Interviewer: The target is the copper chaperone PCu(A)C from a Verrucomicrobiota bacterium: MALIVKTLAAGNANQSGDNTLYTVPPSKSAVVYNMRLVNAAATATTANLKVKPSNTGLPTARIYKKDHVLAVGAMLLVEDPLTLGQGDKVQLNLSGGLSANFTVNGVERDE

The starting design is a 77-residue minibinder: HSVVERLRIALRRILRSDPRRGSYLRLGLRLLQEGSAGDRKEAIKDYREIKAVFGKKDSADFQAFYDAFDELIEEVQ

Backbone model:
């Protein structure tokens, strides 16, 4: 039986400030193997990726560098694996250009 | 053993027993080692919050990680 990585979430983040890209479903955990972002706006954007834990007293955790600038059409690939519990969120904060295409790729498991 | 090797050993054990918290500590360690001065400052802040919330737990693997991480913080400053 093979472990199959799949797209857990995909879309366009278009809000100034925090955009929730993915929320782990109830009664599941997830391993995010990678995430990809592309700046689809007409101007550069400043991106901050974070994990917002749902229920543990864990602080919001930074996934990548602070205030990462994505030029128009630039791509960011983040490959550090993340283990997430139910209700944990992956969030992208945008300041500047407000259109980032994303995929969040990994596996979900029942808890 | 070097401080980095001690961190890797402790982190491997933490990831086996508590993969959620282990993955957060791994992110902090990467930023401390590879980040800019600003990234390191934020990583240290996040680490200290985790340690403050959970450092009272009785787990030798976490204590080994905390001891080595604190030592590494002093080395990079």
């Amino acid at each position: 039986m093979a472990l199959i990585v799949k797209t857990l979430a995909a879309g366009n983040a278009n809000q100034s400030g925090d955009n929730t890209l993915y929320t782990v479903p109830p009664s599941k955990s997830a391993v995010v193997y990678n995430m990809r972002l592309v700046n689809a706006a007409a101007t550069a954007t400043t991106a901050n990726l974070k994990v917002k834990p749902s229920n543990t007293g864990l602080p919001t955790a930074r996934i990548y560098k602070k205030d990462h600038v994505l030029a128009v059409g630039a791509m960011l690939l983040v490959e550090d694996p993340l283990t997430l519990g139910q209700g944990d969120k992956v969030q992208l904060n945008l300041s500047g250009g407000l259109s980032a295409n994303f995929t969040v790729n990994g596996v979900e498991r029942d808890e | 053993h070097s401080v980095v090797e001690r961190l890797r050993i402790a982190l491997r054990r933490i990831l086996r027993s508590d993969p959620r918290r282990g993955s957060y500590l791994r992110l902090g360690l990467r930023l401390l080692q590879e980040g800019s001065a600003g990234d390191r400052k934020e990583a240290i802040k996040d680490y200290r919050e985790i340690k403050a919330v959970f450092g009272k737990k009785d787990s030798a693997d976490f204590q080994a990680f905390y001891d080595a991480f604190d030592e590494l913080i002093e080395e990079v400053q």

Where do they meet?

Designer: The binder's second helix lies against target residues Asp80 to Gly85 and, with the third helix, covers the target loop around Leu58 and Pro59. The third also reaches target Lys65 and Lys66. All structures and outcomes here are computed predictions, not measurements.

Interviewer: Summarise what Arg20→Leu with Arg30→Ala in the binder means for binding.

Designer: Reduced binding is predicted, with no reliable pose. The arginines formed salt bridges with target Asp88 and Asp80, respectively. Losing those probably hurts, though neither substitution is isolated.

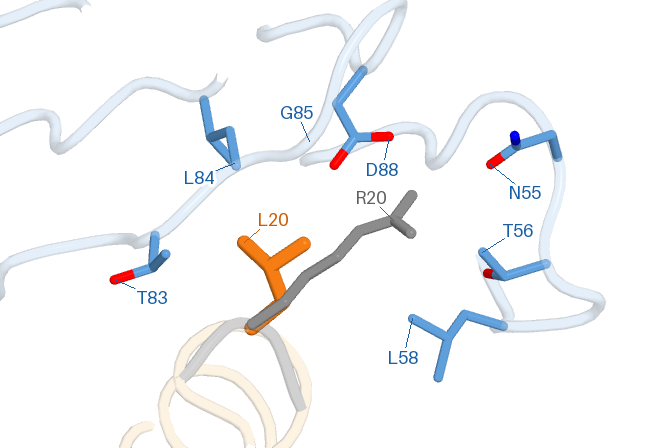
Arg20→Leu, overlaid on the earlier pose near target Thr56, Leu58 and Asp88, with the old side chain gray, the new orange and target residues blue. Here and below, any dashes link polar atoms that lie close in one sampled model; the text goes by what most predictions agree on, which may be fewer bonds.

Interviewer: Does Asp39→Glu do anything to binding?

Designer: Yes, it weakens predicted binding. Asp39, on the third helix, touched target Lys65 and hydrogen-bonded to the Lys66 backbone. The longer glutamate gives no trustworthy pose to explain why.

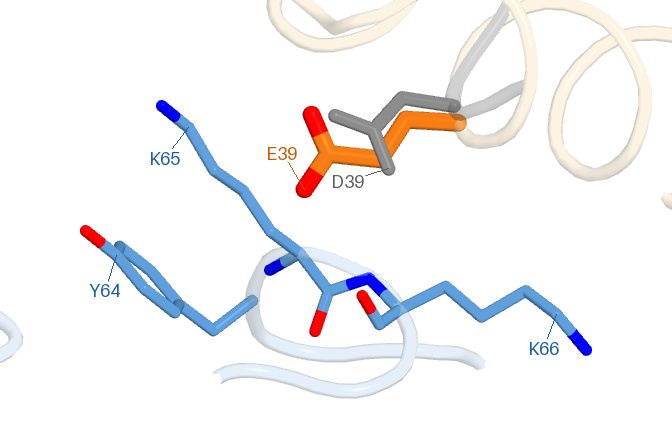
Asp39→Glu, overlaid on the earlier pose near target Tyr64, Lys65 and Lys66.

Interviewer: Would Gly28→His with Leu31→Phe count as affinity-maturing?

Designer: Yes, predicted affinity rises greatly, making this the best design so far. On the second helix, Leu31 only grazed target Arg62, whereas Phe31 lies against Arg62, Tyr64 and Lys65. His28 brushes target Ala61, where glycine had no steady contact. The broad phenyl ring plausibly suits those long side chains, but the substitutions share the credit.

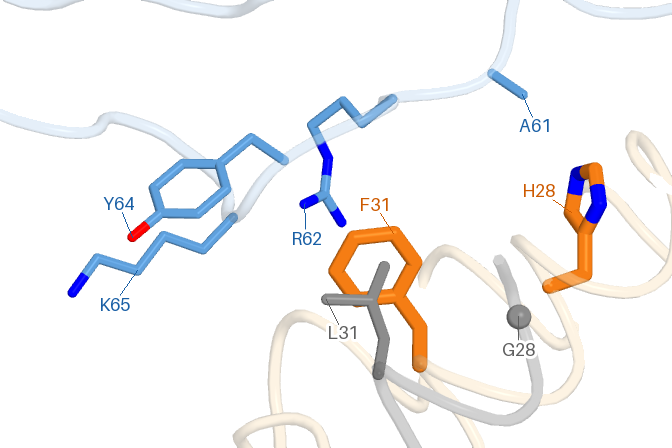
Gly28→His and Leu31→Phe beside target Ala61, Arg62, Tyr64 and Lys65.

Interviewer: Tell me what His28→Leu does to affinity.

Designer: It lowers it in the prediction, so His28 stays. Both residues merely brush target Ala61, which explains little, though binder Arg20 loses its hydrogen bond to target Ser54.

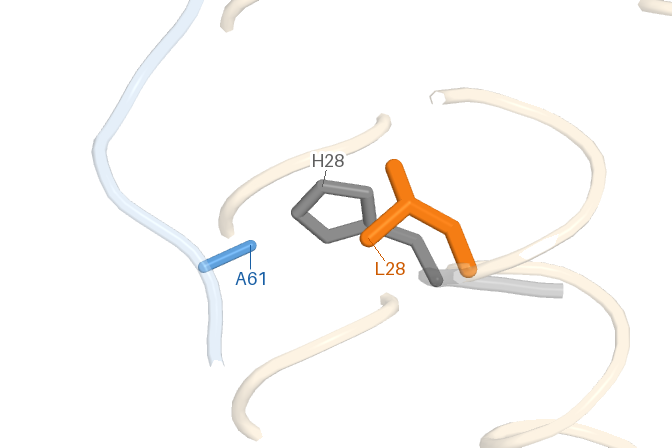
His28→Leu beside target Ala61.

Interviewer: Is Leu27→Ile with Ile50→Phe worth it?

Designer: Probably not; binding is predicted to fall sharply. Ile27 rests on target Ile63, Asp80 and Leu82, firmer than leucine's light touches. But Ile50 sat against target Leu58 and Pro59, and Phe50 hardly reaches Pro59. Either substitution may unsettle the fit.

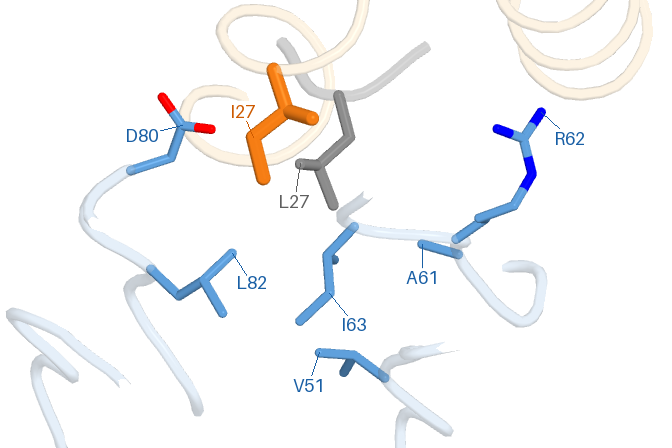
Leu27→Ile among target Val51, Ile63, Asp80 and Leu82.

Interviewer: Choose a label for Arg26→Ile with Leu27→Gly: beneficial, detrimental or neutral.

Designer: Detrimental, as modelled. Ile26 touches target Asp80 and Pro81 but cannot make arginine's hydrogen bond to the Pro81 backbone. Gly27 only skims Asp80, giving up leucine's light hydrophobic contacts. Both losses could matter.

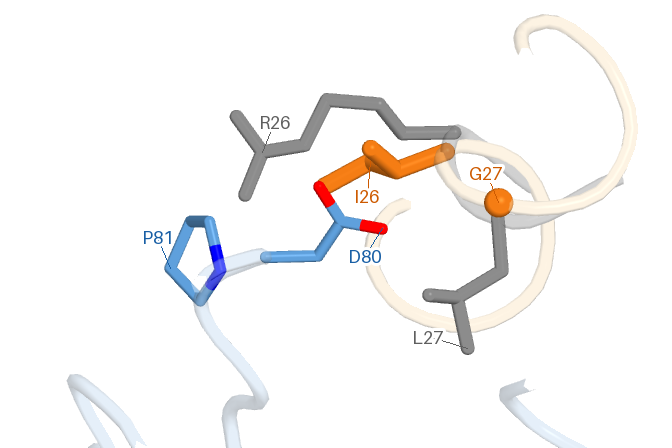
Arg26→Ile and Leu27→Gly near target Asp80 and Pro81, with the old binder overlaid on the new pose.

Interviewer: Sum up the effect of Asp46→Gln.

Designer: Greatly reduced predicted binding. This third-helix position keeps its contact with target Pro59 and even adds a hydrogen bond to the Thr60 backbone. Aspartate's charge or small size may be worth more than that bond.

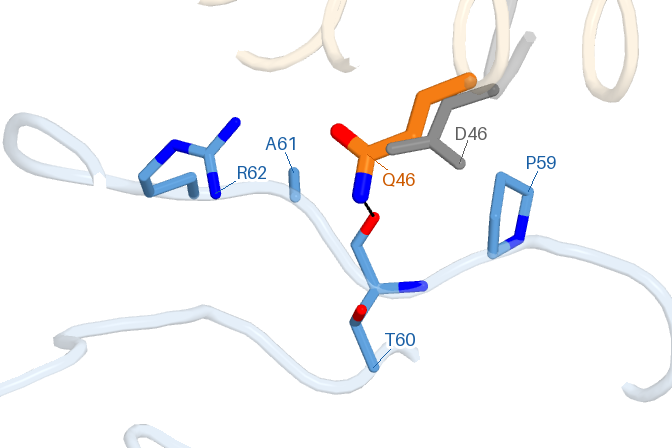
Asp46→Gln beside target Pro59, Thr60 and Arg62.

Interviewer: Does Asp46→Tyr change binding at all?

Designer: Yes, it is predicted to weaken it severely. Tyrosine still meets target Pro59, but binder Asp39 loses the salt bridge it makes with target Arg62 in the best design so far. Again, a larger, uncharged residue seems unsuitable.

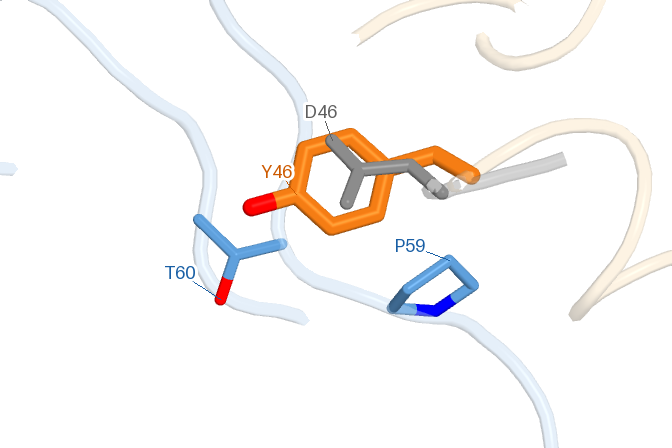
Asp46→Tyr beside target Pro59 and Thr60.

Interviewer: Would Phe54→Ile mature affinity?

Designer: No, it erodes predicted affinity. Phe54, on the third helix, leans on target Leu58, while isoleucine makes no lasting contact. Branching close to the backbone, it probably lacks the reach.

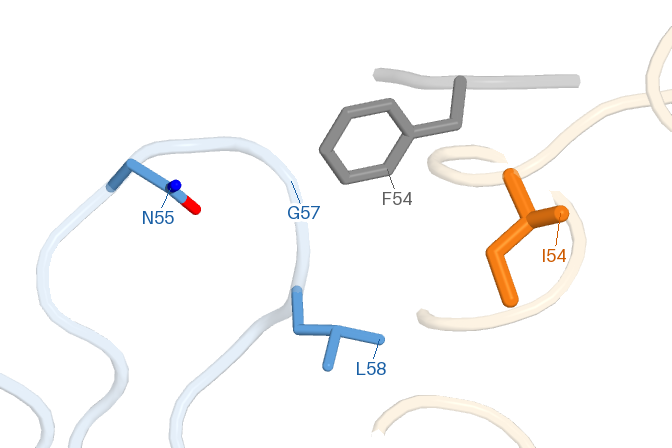
Phe54→Ile near target Asn55, Gly57 and Leu58.

Interviewer: What does Asp39→Asn do to affinity?

Designer: It lowers it steeply in the model. Asparagine touches target Lys65 but cannot keep the salt bridge to Arg62, and binder Glu42 loses its own bridge there too. With the shape almost unchanged, the missing charge is the likely cause.

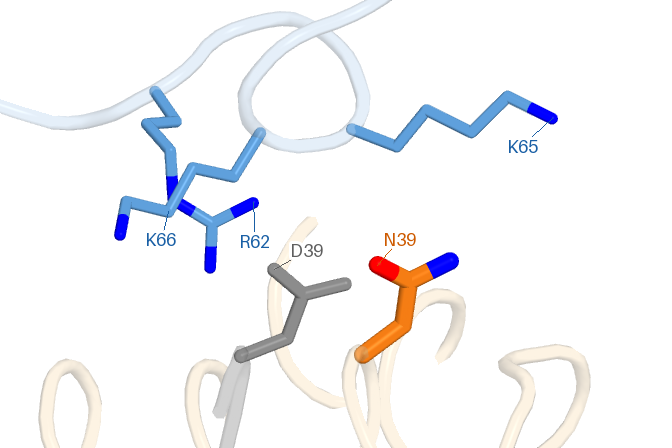
Asp39→Asn near target Arg62, Lys65 and Lys66.

Interviewer: I'm thinking about Phe54→Leu. Worth it?

Designer: Not for binding; little change is expected, and Phe54 stays. Leucine keeps the contact with target Leu58 that isoleucine lost, suggesting that hydrophobic reach matters more than an aromatic ring.

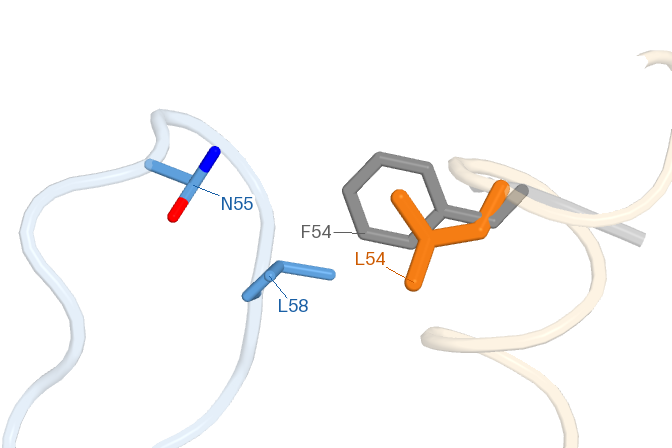
Phe54→Leu near target Asn55 and Leu58.

Interviewer: Which label fits Val53→Lys?

Designer: Beneficial, by prediction, and it becomes the best design so far. Valine, on the third helix, rested against target Gly57 and Leu58; lysine hydrogen-bonds to the Gly57 backbone. A flexible donor plausibly suits an exposed loop carbonyl, although binder Arg20 loses its bonds to target Ser54 and Asn55.

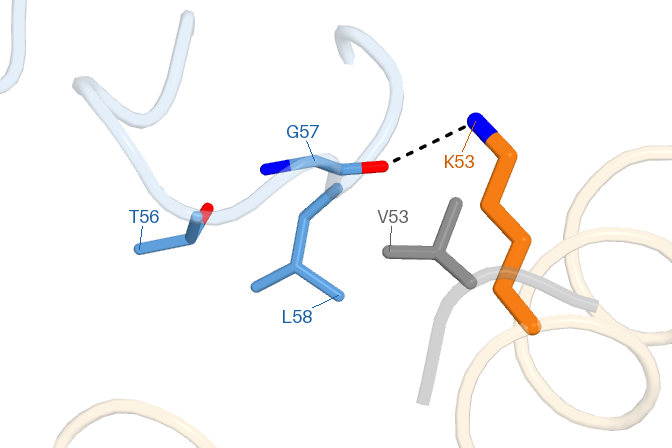
Val53→Lys beside target Thr56, Gly57 and Leu58.

Interviewer: Summarise the consequence of Asp39→Thr with Glu49→Asp.

Designer: Much weaker binding is predicted. Thr39 keeps the hydrogen bond to the target Lys66 backbone but loses the Lys65 contact and the charge. The shorter Asp49 slips back from target Pro59. Charge may matter again, but the two effects are entangled.

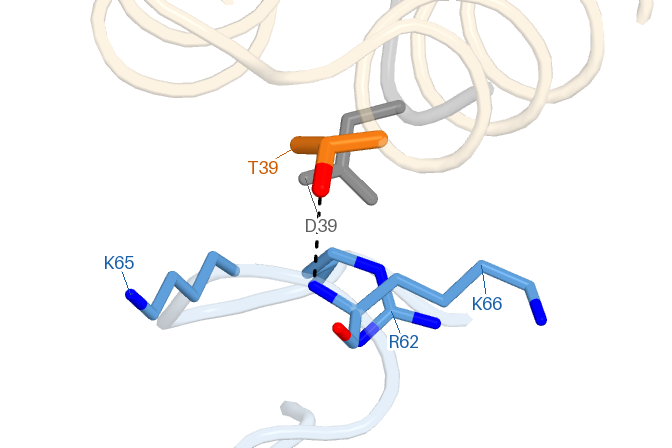
Asp39→Thr near target Arg62, Lys65 and Lys66.

Interviewer: Does Pro19→Asp with Leu27→Val affect binding?

Designer: Yes, predicted binding weakens drastically, and no dependable pose emerges. Pro19 sat on target Thr83 and Leu27 on target Leu82. Making one contact charged and shortening the other could loosen the second helix.

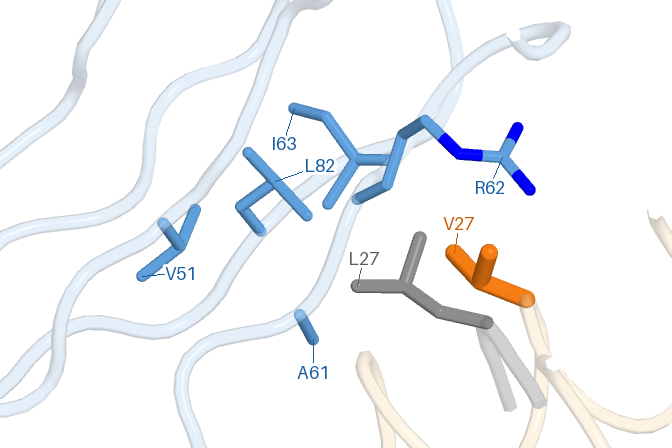
Leu27→Val near target Val51, Ile63 and Leu82.

Interviewer: Is Asp46→Trp with Glu49→Val affinity-maturing?

Designer: No, computed affinity erodes badly. Both positions still touch target Pro59, but binder Tyr24 loses its hold on target Pro59 and Ala61. Crowding or the loss of two negative charges could be responsible, consistent with the earlier mutants at 46.

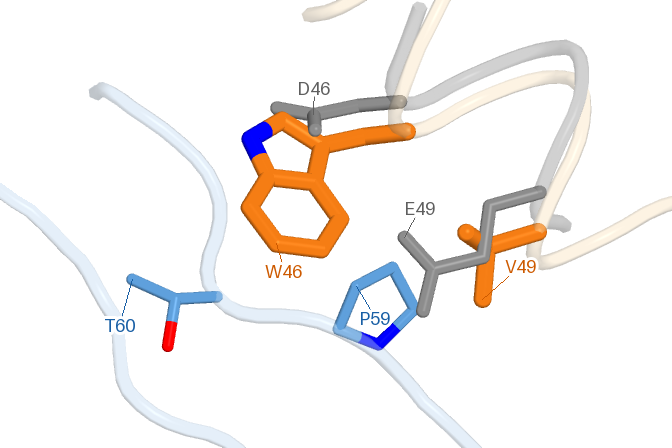
Asp46→Trp and Glu49→Val beside target Pro59 and Thr60.

Interviewer: Tell me what Asp39→Glu does on the best design so far.

Designer: It raises predicted affinity and is carried forward. Glutamate keeps the charge and the hydrogen bond to the target Lys66 backbone, now resting on Lys66 instead of Lys65. Binder Arg20 also regains its bond to target Ser54. This substitution hurt the starting design, so the extra length apparently pays only in the setting created by His28, Phe31 and Lys53.

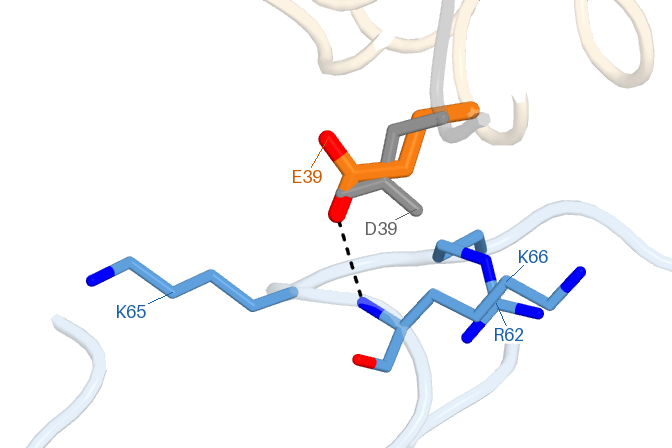
Asp39→Glu near target Arg62, Lys65 and Lys66.

Interviewer: Would Arg20→Tyr be worthwhile?

Designer: Probably not; binding is predicted to fall. Arginine hydrogen-bonds to target Ser54 and Asn55 and forms a salt bridge with Asp88. Tyrosine bonds to target Thr56 and Asp88 and touches Leu58, Thr83 and Leu84, but those contacts seemingly cannot replace the charge pair.

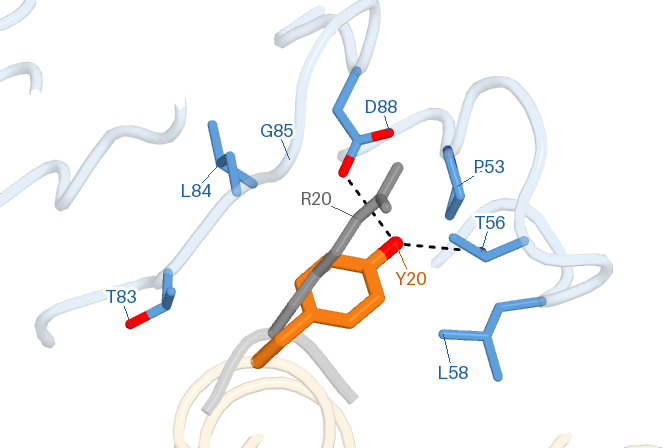
Arg20→Tyr among target Thr56, Leu58, Thr83, Leu84 and Asp88.

Interviewer: And your label for Ile50→Phe alone?

Designer: Detrimental, the model predicts. Isoleucine touches both target Leu58 and Pro59; phenylalanine keeps only Leu58, and binder Tyr24 loses its Leu58 contact. The ring may be too bulky here.

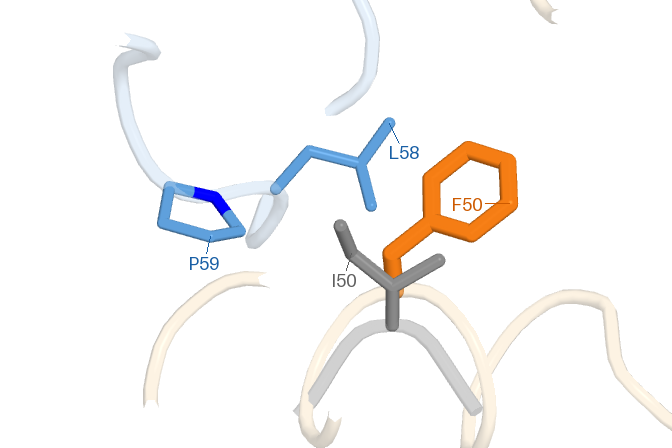
Ile50→Phe beside target Leu58 and Pro59.

Interviewer: Which design is best overall?

Designer: The one carrying Gly28→His, Leu31→Phe, Asp39→Glu and Val53→Lys, which has a confidently modelled interface and is predicted to bind far better than the start.

Its sequence is: HSVVERLRIALRRILRSDPRRGSYLRLHLRFLQEGSAGERKEAIKDYREIKAKFGKKDSADFQAFYDAFDELIEEVQ

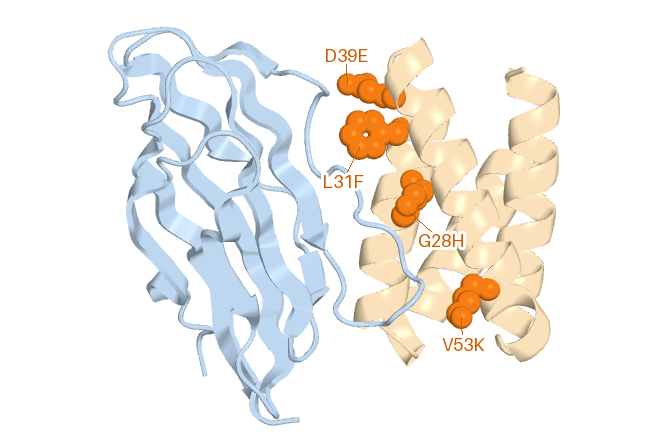
The whole final complex, with the target pale blue, the binder pale orange and side chains that differ from the start as orange spheres.

Interviewer: What does this target want from a binder?

Designer: On the second helix, the predictions favor Arg20 and Arg30 facing target Asp88 and Asp80, Arg26 bonding to the target backbone, and Leu27 on target Leu82. They favor Phe31, paired with His28, against target Arg62 to Tyr64. Binder Tyr24, Ile50 and phenylalanine or leucine at 54 cover the target's Leu58 loop, with Lys53 beside its Gly57.

Near the target's basic Arg62 to Lys66 stretch, they favor acidic residues, with Glu39 preferred only in the improved setting, and a small Asp46 nearby. They argue against neutralising 20, 39 or 46, enlarging 50, or putting isoleucine at 54, even when the mutant gains contacts elsewhere.